Interviewer: The target is a HIT family protein from Bacillaceae: METCIFCEIIHKKAEAYIIYENELVCCFLDKFPINKGHVLVVPKKHYQEFSEVDGKSLNEVILISQKVAISLENLLNTDGITIMQENGIFKDVEHYHMHIIPRFKGDGFSW

The starting nanobody is: EVQLVESGGGLVQAGGSLRLSCVASGISDDEDVVAWYRQPPGNERDWVATILEALINEADSVKGRFTVSRDNAKNTLYLQMNSLEPEDTATYYCWDILNLIWGQGTLVTVSS

The two are predicted to dock like this:
Amino acid sequence: METCIFCEIIHKKAEAYIIYENELVCCFLDKFPINKGHVLVVPKKHYQEFSEVDGKSLNEVILISQKVAISLENLLNTDGITIMQENGIFKDVEHYHMHIIPRFKGDGFSW
Amino acid sequence: EVQLVESGGGLVQAGGSLRLSCVASGISDDEDVVAWYRQPPGNERDWVATILEALINEADSVKGRFTVSRDNAKNTLYLQMNSLEPEDTATYYCWDILNLIWGQGTLVTVSS
């Protein structure tokens, strides 16, 4: 079984800039951010795909993502927030996670 | 230039209390200082607590004993530490989310 870097961060076996944690989720800065303040909201249980996530964890991910987005909008005076997730072969890490990306005019990001 | 200054550390007996402060200087907006970390001797930095707008929480190891708070009028982040244990011995740092900088740290030593 492959070692999961997000599980290692959650279990304090790898370093990360954790900004929030509760019983169900852990939030930390992306190491390769699209823009300053790019946060990952990650369930503590290891799920590979969105479709596998239990309802309680899924609800907590979305609720905390909303609070993170609001907080970043206020802190950074953003022009917008992109909230996205990828599944299947397009994920960088095989642990389900939500991206919260501060957006600014001219930042060059497009999907 | 932004500098973060932690204060309030010291030597305390187990069961005691301390209140740490973190003041940011050289910037007009200190709300960027959002978290406390600690580094026990010979170990990595561990997350202790965060206060970022509506996101307030403490690590399980300190929950119920430590409380993070902010005084926006004074641009100061606080960590109230109660019921201290020898395992809480560490250098405590505040952290700025935007500039990704640490303070110099304040040493807390808890004796048995």
């Amino acid at each position: 079984m492959e070692t999961c870097i997000f599980c290692e961060i959650i279990h304090k076996k790898a370093e990360a800039y954790i900004i929030y944690e509760n019983e169900l989720v852990c939030c930390f800065l992306d190491k390769f951010p699209i823009n300053k303040g790019h946060v990952l909201v990650v369930p503590k249980k290891h799920y590979q795909e969105f479709s596998e996530v239990d309802g309680k964890s899924l609800n907590e991910v979305i609720l905390i993502s909303q609070k993170v987005a609001i907080s970043l909008e206020n802190l950074l005076n953003t022009d917008g927030i992109t909230i996205m997730q990828e599944n299947g072969i397009f994920k960088d890490v095989e642990h389900y996670h939500m991206h919260i990306i501060p957006r600014f005019k001219g930042d060059g990001f497009s999907w | 230039e932004v500098q973060l200054v932690e204060s309030g550390g010291g030597l305390v007996q187990a069961g005691g209390s301390l209140r740490l402060s973190c003041v940011a200087s050289g910037i007009s907006d200190d709300e960027d200082v959002v978290a406390w970390y600690r580094q026990p001797p010979g170990n990595e930095r561990d997350w202790v607590a965060t206060i970022l707008e509506a996101l307030i929480n403490e690590a399980d190891s300190v929950k119920g004993r430590f409380t993070v708070s902010r005084d926006n009028a004074k641009n100061t982040l606080y960590l109230q530490m109660n019921s201290l244990e020898p395992e809480d011995t560490a250098t405590y740092y505040c952290w700025d989310i935007l500039n990704l900088i640490w303070g110099q740290g304040t040493l807390v030593t808890v004796s048995s």

Where do they meet?

Designer: The nanobody covers the target's loop and strand from Glu15 to Glu21, nearby Leu29 and Lys36, and a helix carrying Ser71 and Leu75. Numbering is sequential along each chain, not by antibody convention. All structures and binding effects here are computed, not measured.

Interviewer: Each mutant alters our best nanobody so far, the baseline. Take Leu52→Pro, Leu55→Val and Asn99→Thr. In CDR2, Leu52 hydrogen-bonds through its backbone to the target's Ser71, and Leu55 contacts its Tyr20, Lys67 and Val68. Asn99 has no steady partner. How does this fare?

Designer: Far worse in prediction, with no reliable docking. Proline cannot donate a backbone hydrogen bond, and valine reaches less far; either could matter.

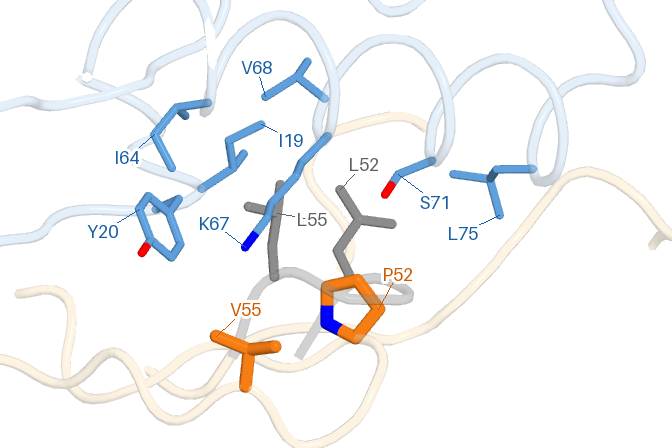
Leu55→Val and Leu52→Pro overlaid on the earlier pose near target Tyr20 and Ser71, with old side chains gray, new ones orange and target residues blue. These views use one predicted model apiece and draw its polar contacts as dashes; the text counts only contacts that most of the models share.

Interviewer: Asn57 bonds to the target's Glu21 backbone, and CDR3's Ile97 touches its Leu29. Do Asn57→Ser and Ile97→Leu tighten the hold?

Designer: Yes, in the model, and this becomes the baseline. Both contacts survive, while framework Tyr37 gains a bond to the target's Ala16 backbone. Subtly better seating may explain it.

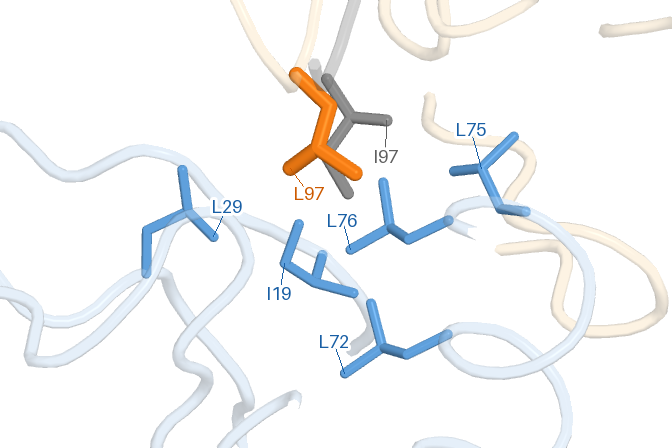
Ile97→Leu near target Leu29 and Leu75.

Interviewer: Any benefit from Leu55→Asp and Ile56→Tyr? Both border the target's Tyr20, Ile56 only lightly.

Designer: None; they're a large predicted liability, leaving no credible pose. Burying aspartate's charge in leucine's place is probably costly.

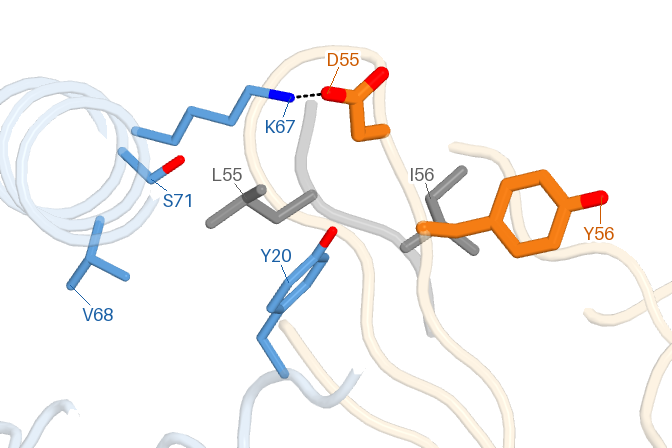
Leu55→Asp and Ile56→Tyr near target Tyr20 and Val68.

Interviewer: Leu52 now contacts the target's Ile19, Ser71 and Leu75, while Ala54 grazes Ser71. What happens with Leu52→Trp and Ala54→His?

Designer: Predicted binding weakens. Tryptophan also reaches the target's Val68 and Leu72, but the nanobody's Leu55 loses Val68, suggesting the bulk displaces neighbours.

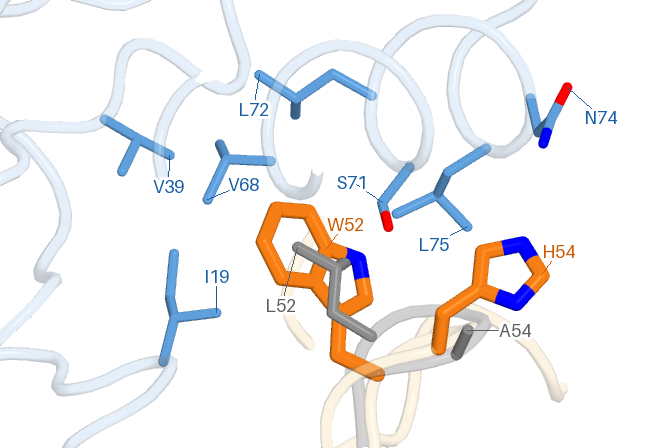
Leu52→Trp and Ala54→His near target Ile19, Ser71 and Leu72.

Interviewer: How do Asp32→Trp and Glu53→Ser compare? CDR1's Asp32 skims the target's Leu75, and Glu53 rests against its Ser71 and Asn74.

Designer: Worse, by prediction. Tryptophan bonds to Leu75's backbone and serine to Asn74, so the new contacts don't explain the decline.

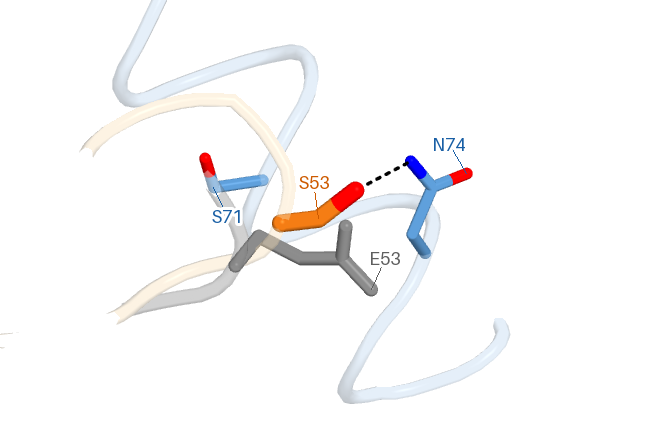
Glu53→Ser near target Ser71 and Asn74.

Interviewer: Do Glu53→Lys, Leu55→Tyr and Leu100→Met grip harder? The first two contact the target's helix; Leu100 brushes its Tyr17 and Leu29.

Designer: No, the modelled grip loosens greatly, and the placement is uncertain. Tyrosine may crowd leucine's niche, though the charge reversal could contribute.

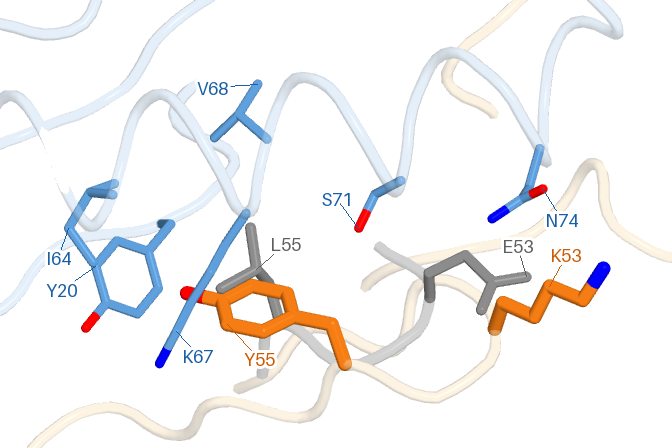
Leu55→Tyr and Glu53→Lys near target Tyr20, Val68 and Asn74.

Interviewer: Any gain from Leu52→Met and Glu53→Lys, both beside the target's Ser71?

Designer: No, a predicted liability. Methionine loses the target's Ile19 and Leu75, and lysine keeps only Asn74, so thinner packing may be responsible.

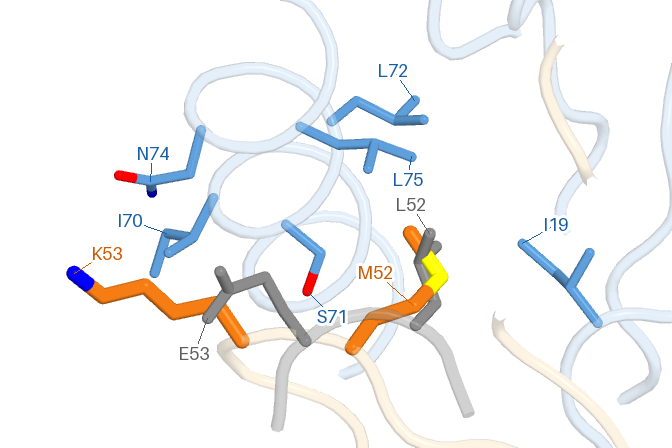
Leu52→Met and Glu53→Lys near target Ser71 and Asn74.

Interviewer: What follows from Thr50→Ser, Trp95→Tyr and Leu100→Tyr? Thr50 bonds to the target's Ile18 backbone, Trp95 covers its Tyr17, Ile19 and Leu29, and Leu100 is peripheral.

Designer: Predicted binding is roughly unchanged, so the baseline stays. Serine's hydroxyl preserves the bond, Tyr95 keeps only Tyr17, and Tyr100 makes glancing contacts. Small gains elsewhere may compensate.

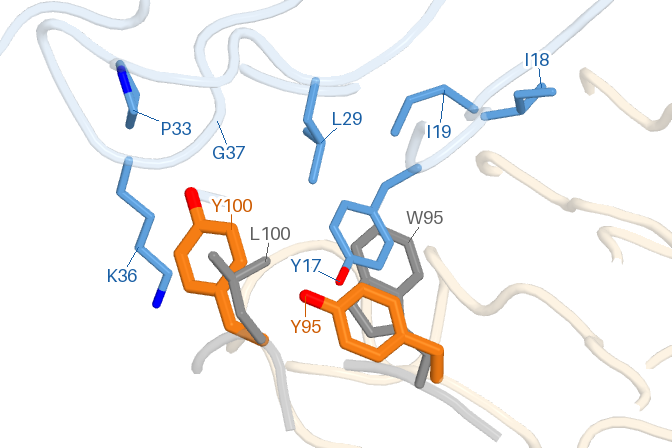
Trp95→Tyr and Leu100→Tyr near target Tyr17, Leu29 and Lys36.

Interviewer: How do Ile56→Gly, Leu98→Val and Leu100→Thr fare? Leu98 touches the target's Leu76 and forms a backbone bond to its Lys36; the others make little contact.

Designer: Worse, as modelled. Valine loses that bond, and the nanobody's Leu97 leaves the target's Leu29. Smaller side chains probably loosen CDR3's fit.

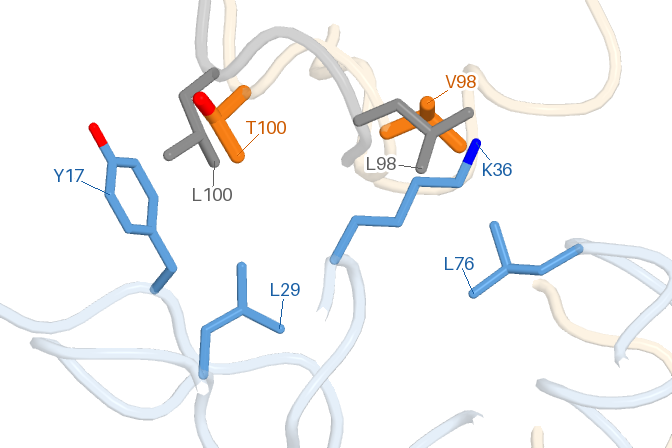
Leu98→Val and Leu100→Thr near target Leu29, Lys36 and Leu76.

Interviewer: Do Val34→Tyr and Glu53→Leu hold tighter? Val34 grazes the target's Leu75, and Glu53 meets its Ser71 and Asn74.

Designer: No, the predicted hold is far looser, without a dependable pose. Tyrosine may not fit, and leucine's side chain cannot hydrogen-bond to those polar partners.

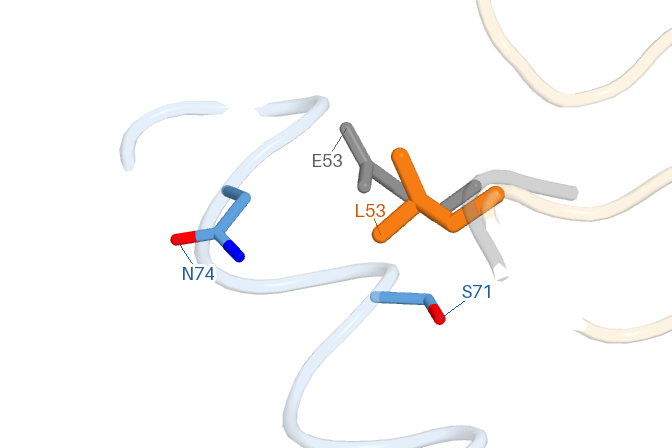
Glu53→Leu near target Ser71 and Asn74.

Interviewer: Any benefit from Leu55→Asp and Leu97→Glu, which replace leucines against the target's Tyr20 and Leu29, respectively?

Designer: None. The predicted penalty is large, and no convincing complex forms. Both put charge against greasy surfaces, a likely cause.

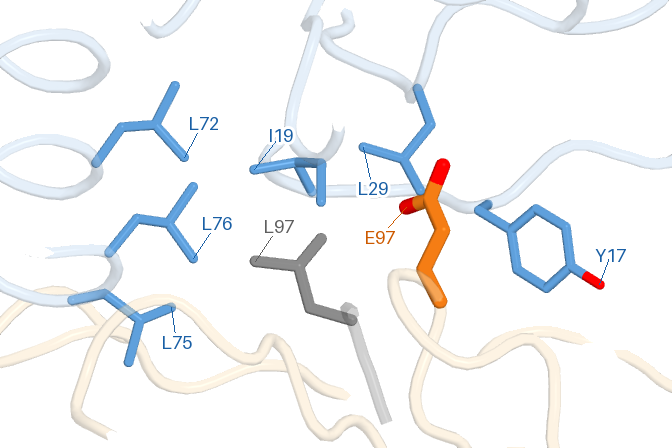
Leu97→Glu overlaid on the earlier pose near target Leu29 and Leu75.

Interviewer: What about Glu31→Asn and Leu98→Arg? Glu31 skims the target's Leu75, while Leu98 contacts its Lys36 and Leu76.

Designer: Predicted binding improves, giving a new baseline. Arginine keeps the Lys36 bond and adds one to Leu75's backbone, plausibly favorable at a helix end, where carbonyls are exposed. Asn31 has no steady contact, but may share the credit.

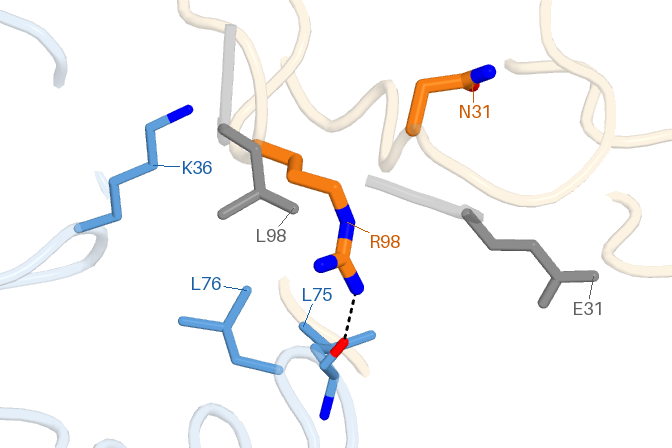
Leu98→Arg and Glu31→Asn near target Lys36 and Leu75.

Interviewer: How do Leu52→Met and Leu100→Glu compare? Leu52 now touches the target's Ser71 and Leu75; Leu100 still brushes its Tyr17 and Leu29.

Designer: Far worse, by prediction. Methionine keeps both contacts and glutamate reaches the target's Lys36. However, the target's Glu15 loses a salt bridge to framework Arg45 and nears framework Glu44, which may repel it.

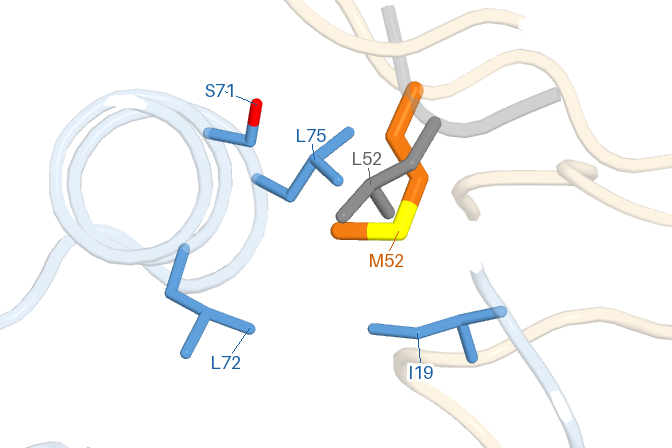
Leu52→Met near target Ser71 and Leu75.

Interviewer: Do Leu52→Phe and Ser57→Thr tighten things? Leu52 lies on the target's helix, and Ser57 against its Tyr20 and Glu21.

Designer: No, the computed grip loosens sharply. Threonine keeps the Glu21 backbone bond and phenylalanine touches more helix, but the Arg45 salt bridge disappears. Extra bulk may shift the nanobody.

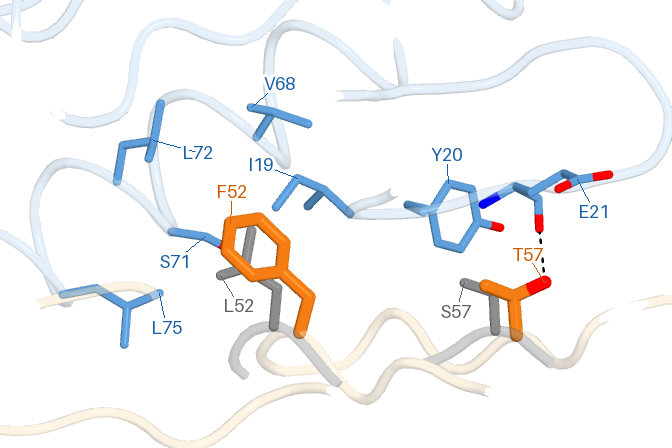
Leu52→Phe and Ser57→Thr near target Glu21, Val68 and Ser71.

Interviewer: Any benefit from Val33→Ile and Leu52→Met? Val33 lacks a steady partner, and Leu52 has the target's Ser71 and Leu75.

Designer: None, a large predicted loss. Isoleucine finds no partner, and methionine adds the target's Ile19. The nanobody's bonds from Tyr37 to target Ala16 and Thr50 to target Ile18 vanish, suggesting altered seating.

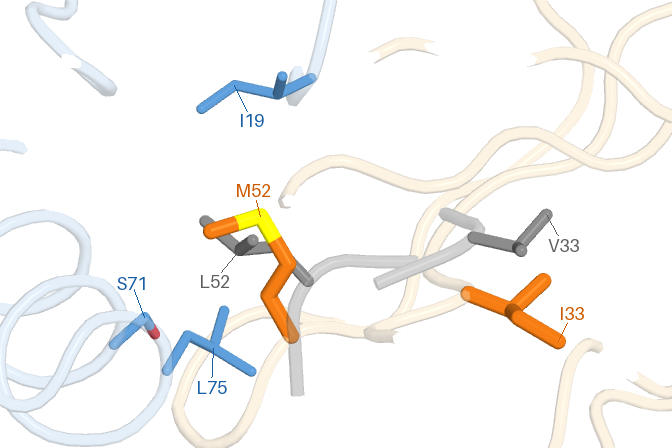
Leu52→Met and Val33→Ile near target Ile19 and Leu75.

Interviewer: What happens with Leu52→Asp, Glu53→Asp and Leu55→Phe? All three contact the target's helix, with Glu53 bonding to its Asn74.

Designer: Predicted binding gets much weaker, with no trustworthy pose. Buried charge, shorter reach and added bulk could each hurt.

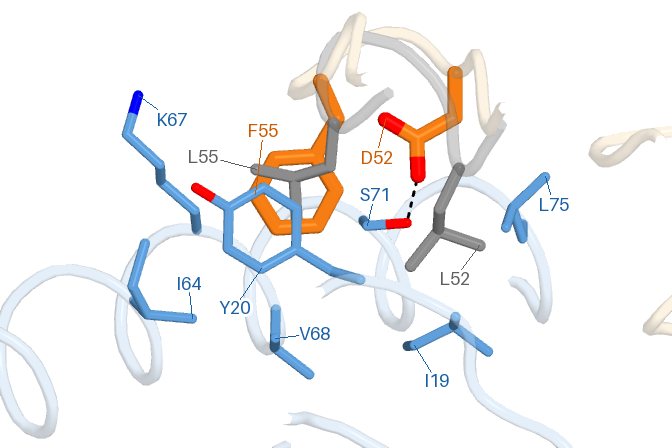
Leu55→Phe and Leu52→Asp near target Tyr20, Val68 and Ser71.

Interviewer: How do Ile56→Ser and Arg98→Tyr fare? Ile56 grazes the target's Tyr20, and Arg98 bonds to its Lys36 and Leu75.

Designer: Far worse in the model. Serine still grazes Tyr20. Tyrosine touches the target's Leu76 but forfeits the Leu75 bond, probably part of the cost.

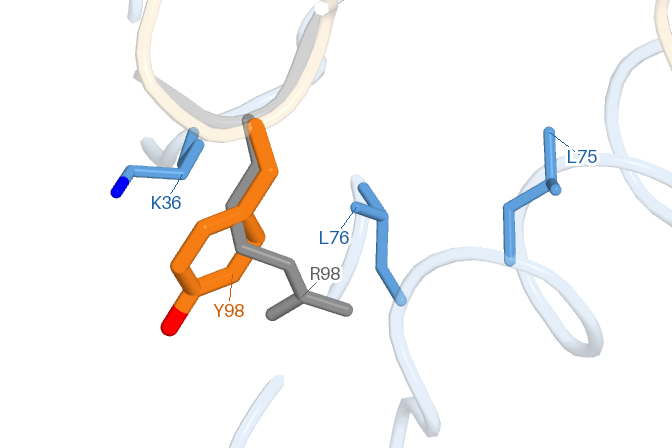
Arg98→Tyr near target Lys36, Leu75 and Leu76.

Interviewer: Do Asp29→Ile, Leu52→Met and Leu100→Glu hold tighter? CDR1's Asp29 has no steady contact, Leu52 meets the target's Ser71 and Leu75, and Leu100 skims its Tyr17 and Leu29.

Designer: Yes, by prediction, and this becomes the baseline. Methionine now spans the target's Tyr20, Lys67, Val68 and Ser71, while glutamate meets its oppositely charged Lys36. That pair alone fares far worse, so Asp29→Ile makes the difference. Ile29 has no steady contact either; perhaps it reshapes CDR1.

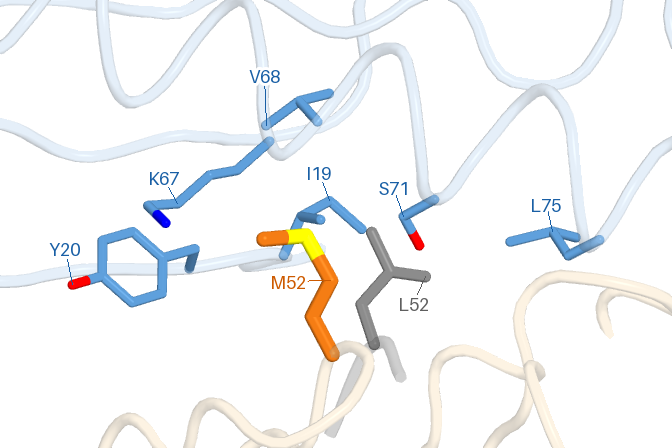
Leu52→Met near target Tyr20, Lys67, Val68 and Ser71.

Interviewer: Any gain from Asn31→Met, Met52→His and Arg98→Tyr? Asn31 grazes the target's Leu75, Met52 bridges its strand and helix, and Arg98 bonds to Leu75's backbone.

Designer: No, a large predicted liability. Met31 reaches the target's Asn74, but histidine keeps only Ser71, and tyrosine loses the Leu75 bond. Those losses probably dominate.

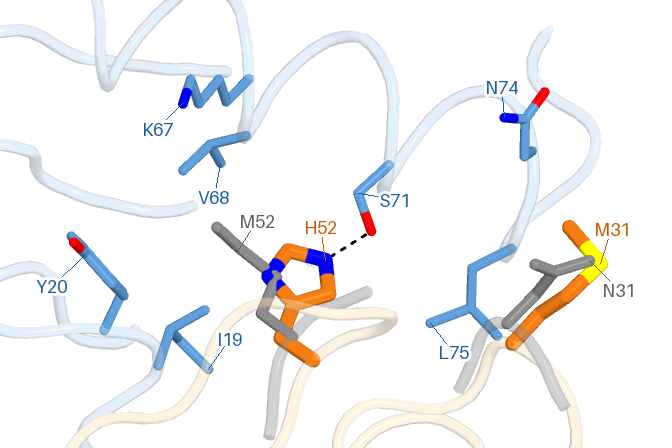
Met52→His and Asn31→Met near target Ser71, Asn74 and Leu75.

Interviewer: Which design is best overall?

Designer: The one carrying Asp29→Ile, Glu31→Asn, Leu52→Met, Asn57→Ser, Ile97→Leu, Leu98→Arg and Leu100→Glu. It is predicted to bind far better than the start, with a confidently modelled interface.

Its sequence is: EVQLVESGGGLVQAGGSLRLSCVASGISIDNDVVAWYRQPPGNERDWVATIMEALISEADSVKGRFTVSRDNAKNTLYLQMNSLEPEDTATYYCWDLRNEIWGQGTLVTVSS

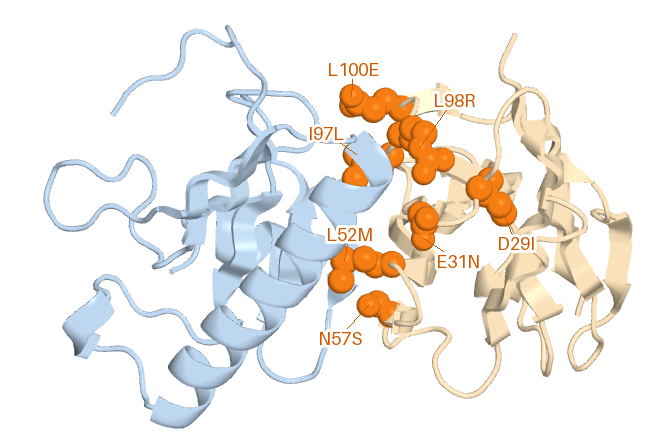
The final complex, with the target pale blue, the nanobody pale orange and side chains differing from the start as orange spheres.

Interviewer: What does this target want from a binder?

Designer: The predictions favor hydrogen bonds to its exposed backbone, from the nanobody's Tyr37, Thr50 and Ser57 along Ala16 to Glu21, and from Arg98 at Leu75. They favor nonpolar cover too: Leu55 on the target's Tyr20, Leu97 on its Leu29, and an aromatic at position 95 on its Tyr17. Glu53 suits the target's polar Ser71 and Asn74. Position 52 prefers a flexible, nonpolar chain, though methionine, like Glu100, appears in an improved design only alongside Ile29.

They disfavor rings at 52, tyrosine at 98, acids at 52, 55 or 97, and every replacement tried for Leu55. Those mutations all come in combinations, so individual blame remains uncertain.